Biochemist: The target is a bacterial RelE/ParE family toxin from a type II toxin-antitoxin system: MTQWKIEFYQSPSGNPVVYDWFLEQEAKVKARFAQIFDLLQDKGTSVGMPYVRPIVNTKLYEIRVEQSTNIYRIFYFAYTGRRFILLHGFQKKTQKTPKKEIELAEKRRKEFLAQETQVQQPNNSKTKKKRKK

The starting design is a 64-residue minibinder: MKLTRRQLREFLALMERAFRVLDRRAGTKQAINGFRVLRFAYRQVKETGRTTPAAIRFVEEILQ

Where does it sit?

Structural biologist: Its second and third helices lie against a mostly helical surface, where the target's hydrophobic I6, Y19, F22, L23 and F37 are flanked by its charged K5, D20 and D38. Every structure and outcome here is a prediction, with no measurement behind it.

Biochemist: The binder's loop residue T52 touches target D20 and hydrogen-bonds to it. Might the T52M variant be expected to bind more poorly?

Structural biologist: Yes, poorer binding is expected, and no reliable pose emerges. Losing the threonine hydroxyl probably costs that hydrogen bond.

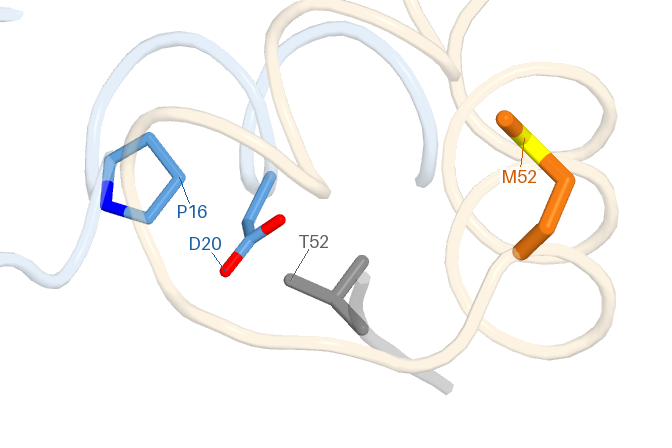
T52M near target P16 and D20, with the old side chain gray, the new one orange and target residues blue. These views use one predicted model apiece and draw its polar contacts as dashes; a bond that most other predictions lack is treated as absent in the text.

Biochemist: R43, in binder helix 2, sits near the like charge of target K5. Should R43E be considered a gain-of-binding variant?

Structural biologist: No, predicted binding is about the same, so R43 stays. E43 finds no steady partner, and new contacts elsewhere, including a salt bridge from binder E47 to target K5, bring no apparent net benefit.

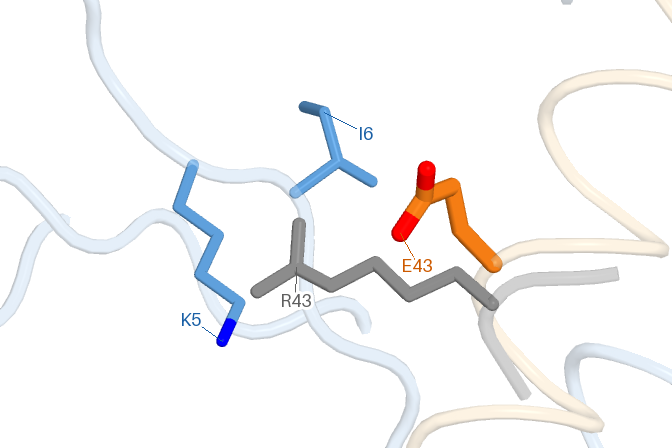
R43E beside target K5 and I6.

Biochemist: E47, a turn further along, has no steady target contact in the starting design. Rate E47R.

Structural biologist: Strongly beneficial, by prediction, and it becomes the baseline for comparison. R47 lies against target K5 and hydrogen-bonds to the backbone of target I6. Arginine's reach and hydrogen-bond donors seem to suit this strand despite the nearby positive charge.

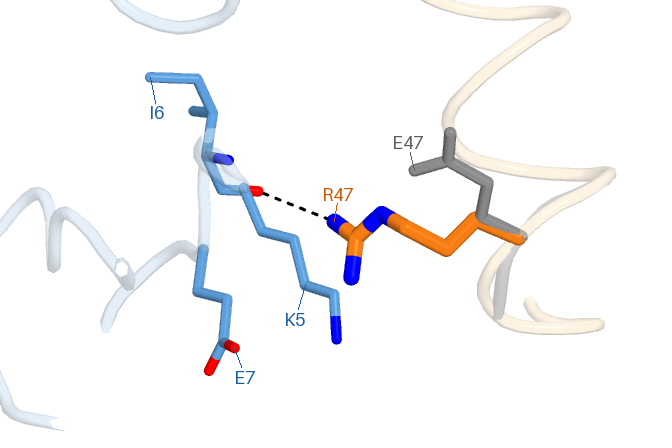
E47R beside target K5, I6 and E7.

Biochemist: Binder K29 now grazes target K28, V37 meets target K30 and A31, and A54, in helix 3, meets target D20 and L23. Might K29G, V37L and A54R together weaken binding?

Structural biologist: Yes, much poorer binding is expected, with no dependable pose. Larger side chains may crowd the interface, or glycine may loosen the helix, but the effects can't be separated.

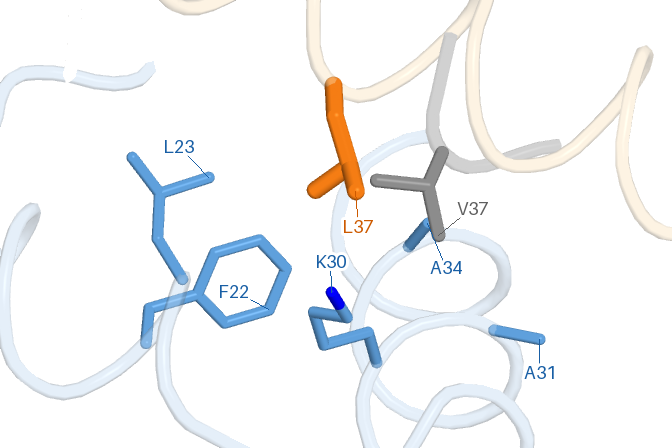
V37L among target F22, L23, K30, A31 and A34.

Biochemist: In the baseline, R43 forms a salt bridge with target D38, and Q44 hydrogen-bonds to the target's I6 backbone. Should R43E, Q44I and A54L together be considered a gain?

Structural biologist: No, predicted binding falls sharply, and the binder can't be placed with confidence. R43E, neutral earlier, now removes a salt bridge, isoleucine's side chain can't hydrogen-bond, and leucine adds bulk. Any of these could contribute.

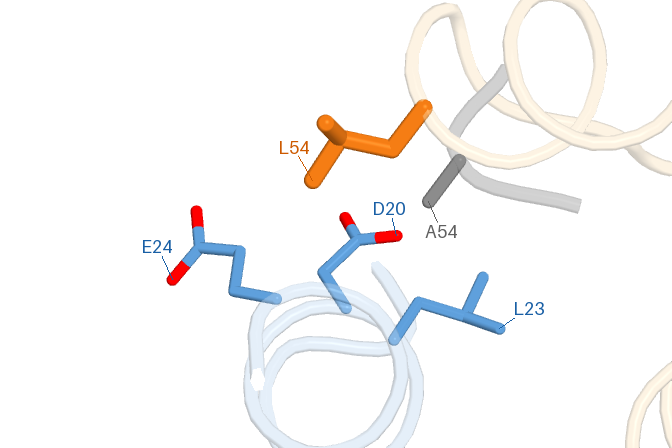
A54L near target D20, L23 and E24.

Biochemist: Rate K29E alone, at the helix 2 position that grazes target K28.

Structural biologist: Neutral, the prediction suggests, so K29 stays. Glutamate also only brushes that lysine, probably too loosely for opposite charges to help.

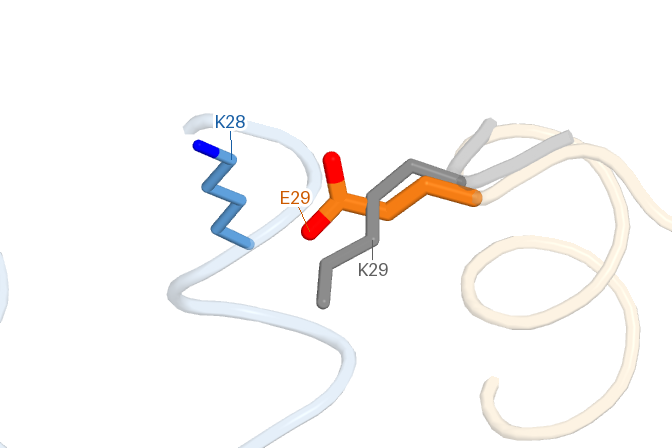
K29E beside target K28.

Biochemist: Binder V37, in helix 2, rests against target K30 and A31. Might V37D be expected to bind more poorly?

Structural biologist: Yes, far poorer binding is expected, without a convincing pose. Burying a carboxylate probably costs more than the nearby lysine can repay.

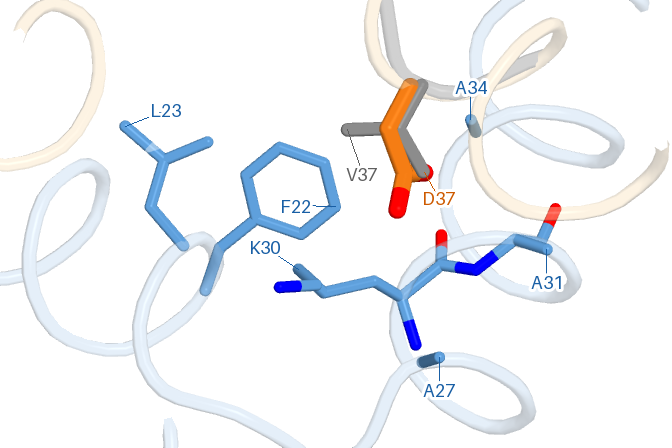
V37D among target F22, L23, K30 and A31.

Biochemist: Should V37E, with its longer reach, be considered a gain-of-binding variant?

Structural biologist: No, it too loses heavily in predicted binding and has no trustworthy pose. Both acids fare badly, suggesting this spot needs a nonpolar side chain.

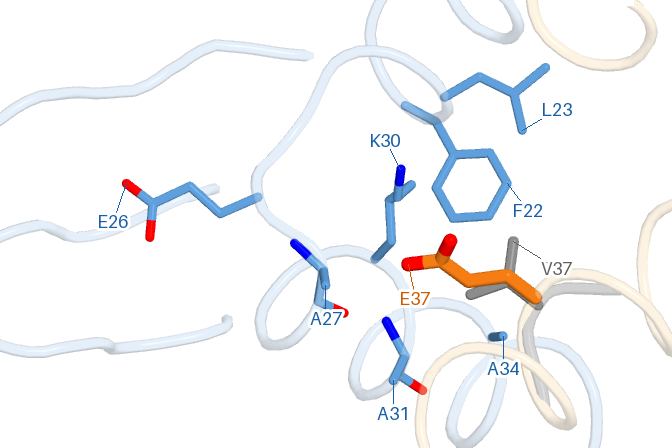
V37E among target F22, L23, K30 and A31.

Biochemist: F40, in binder helix 2, nestles among target I6, F8, F22 and F37. Rate F40V.

Structural biologist: Very harmful, by prediction. Valine keeps the aromatic neighbors but no longer reaches target I6, and binder Q44 and R47 also lose contacts with that strand. It probably underfills the pocket.

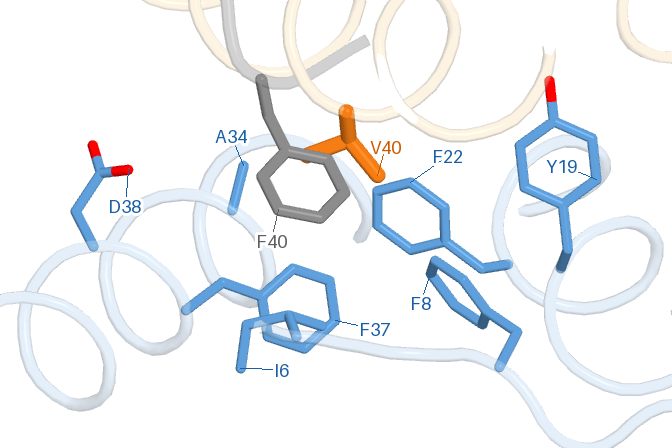
F40V among target I6, F8, F22 and F37.

Biochemist: Next door, binder R39 forms a salt bridge with target D38. Might R39Y bind more poorly?

Structural biologist: Yes, much poorer binding is expected, and its placement is uncertain. Tyrosine lacks the positive charge that this aspartate seems to favor.

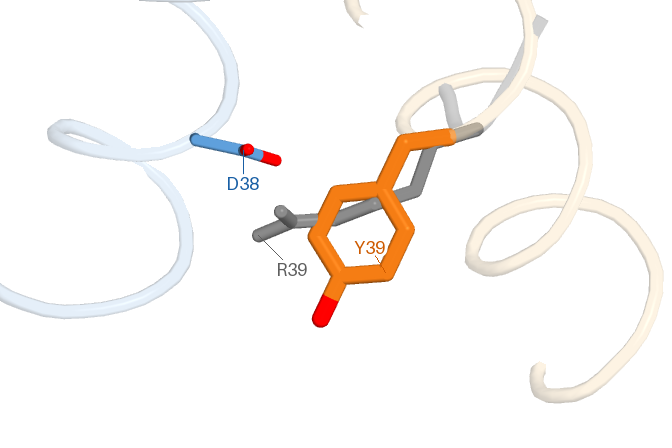
R39Y beside target D38.

Biochemist: N33, earlier in helix 2, leans on target A31. Should N33A be considered a gain?

Structural biologist: No, a large loss is predicted, with no clear pose. Alanine may be too short here, though that contact hardly explains so large an effect.

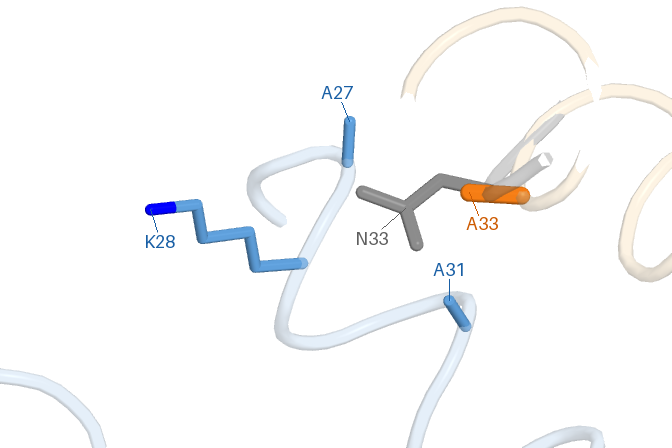
N33A near target A27, K28 and A31.

Biochemist: A55, in binder helix 3, only skims target Y19 and L23. Rate A55L.

Structural biologist: Beneficial, according to the prediction, so it joins E47R in the baseline. Leucine settles against target L23, probably covering hydrophobic surface that alanine scarcely reaches.

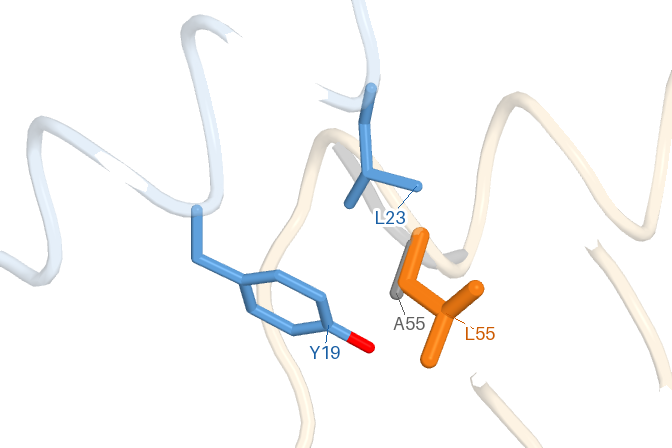
A55L beside target Y19 and L23.

Biochemist: Binder R39 still pairs with target D38. Might R39N be expected to bind more poorly?

Structural biologist: Yes, far poorer binding is expected. N39 holds no steady contact, and binder A54 loses touch with target D20. Together with the tyrosine result, this suggests polarity can't replace arginine's charge and reach.

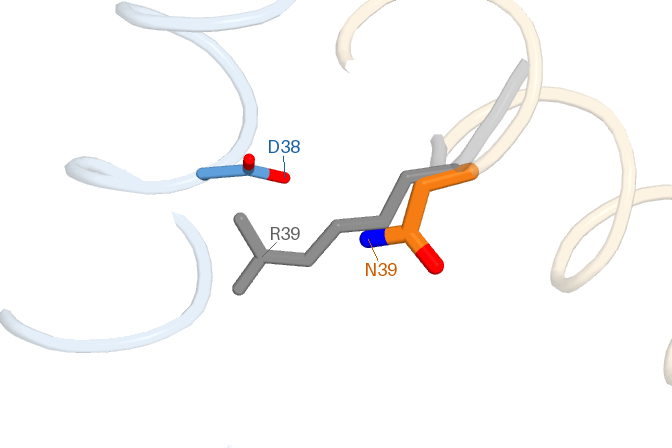
R39N beside target D38.

Biochemist: R36, in helix 2, lies against target A31 and Q35, F40 occupies its pocket, and A54 meets target D20 and L23. Should R36Q, F40W and A54M together be considered a gain?

Structural biologist: No, computed binding drops steeply, leaving no reliable pose. Tryptophan may overfill the pocket, but no single mutation can be blamed.

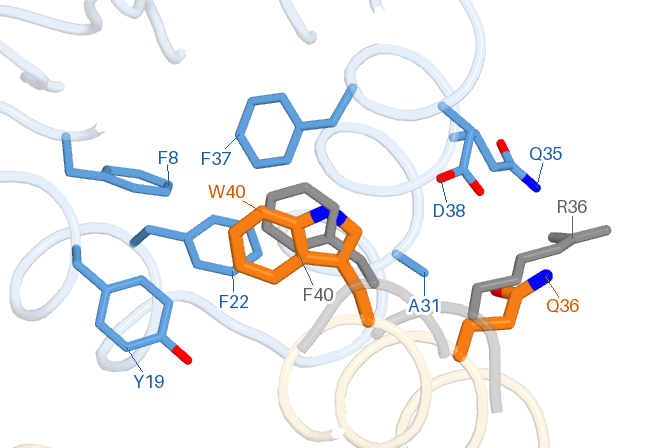
F40W and R36Q near target F8, F22, A31, Q35 and F37.

Biochemist: Binder F40 touches target I6, F8, F22, F37 and Q41 in this baseline. Rate F40Y alone.

Structural biologist: Very harmful, the prediction says, and the pose is unresolved. Tyrosine adds only a hydroxyl, so the pocket probably lacks either room or a polar partner for it.

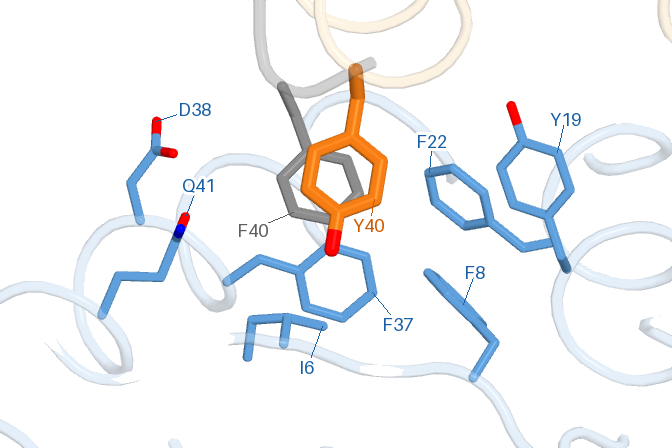
F40Y among target I6, F8, F22, F37 and Q41.

Biochemist: Binder G34, in helix 2, and R50, in the following loop, have no steady target contacts, while R36 meets target A31 and Q35. Might G34A, R36P and R50S together weaken binding?

Structural biologist: No; this variant is predicted to bind better, and all three mutations are kept. P36 retains arginine's partners, while binder A34 and S50 still have none. Binder N33 shifts from target A31 to target A27 and K28, V37 leaves target A31, and A54 leaves target D20. These contacts don't explain the gain. Alanine may steady the helix, whereas proline usually strains one, but no mutation can be credited alone.

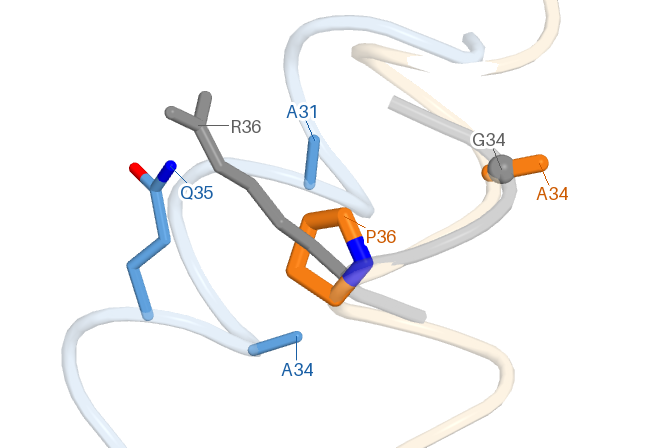
R36P and G34A near target A31, A34 and Q35.

Biochemist: Which design ranks best overall?

Structural biologist: The one carrying G34A, R36P, E47R, R50S and A55L, which has a confidently modelled interface and is predicted to bind far better than the start. Its sequence is: MKLTRRQLREFLALMERAFRVLDRRAGTKQAINAFPVLRFAYRQVKRTGSTTPALIRFVEEILQ

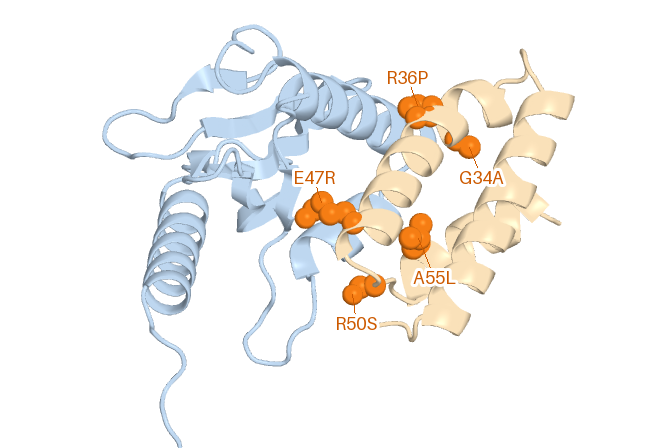
The final complex, with the target pale blue, the binder pale orange and side chains that differ from the start as orange spheres.

Biochemist: So what does this target want from a binder?

Structural biologist: The predictions favor a closely fitted hydrophobic center: phenylalanine at binder position 40 among target I6, F8, F22 and F37, valine at 37 against target K30, and leucine at 55 on target L23. Around it, they favor arginine at 39 for target D38, arginine at 47 for the target's I6 backbone, threonine at 52 for target D20, and asparagine over alanine at 33. Binder R43 and Q44 add polar contacts whose separate worth is unclear.

They disfavor acids at 37, uncharged replacements at 39, a smaller or hydroxyl-bearing side chain at 40, and methionine at 52. Bulk at 54 also deserves caution, although it appears only alongside other mutations.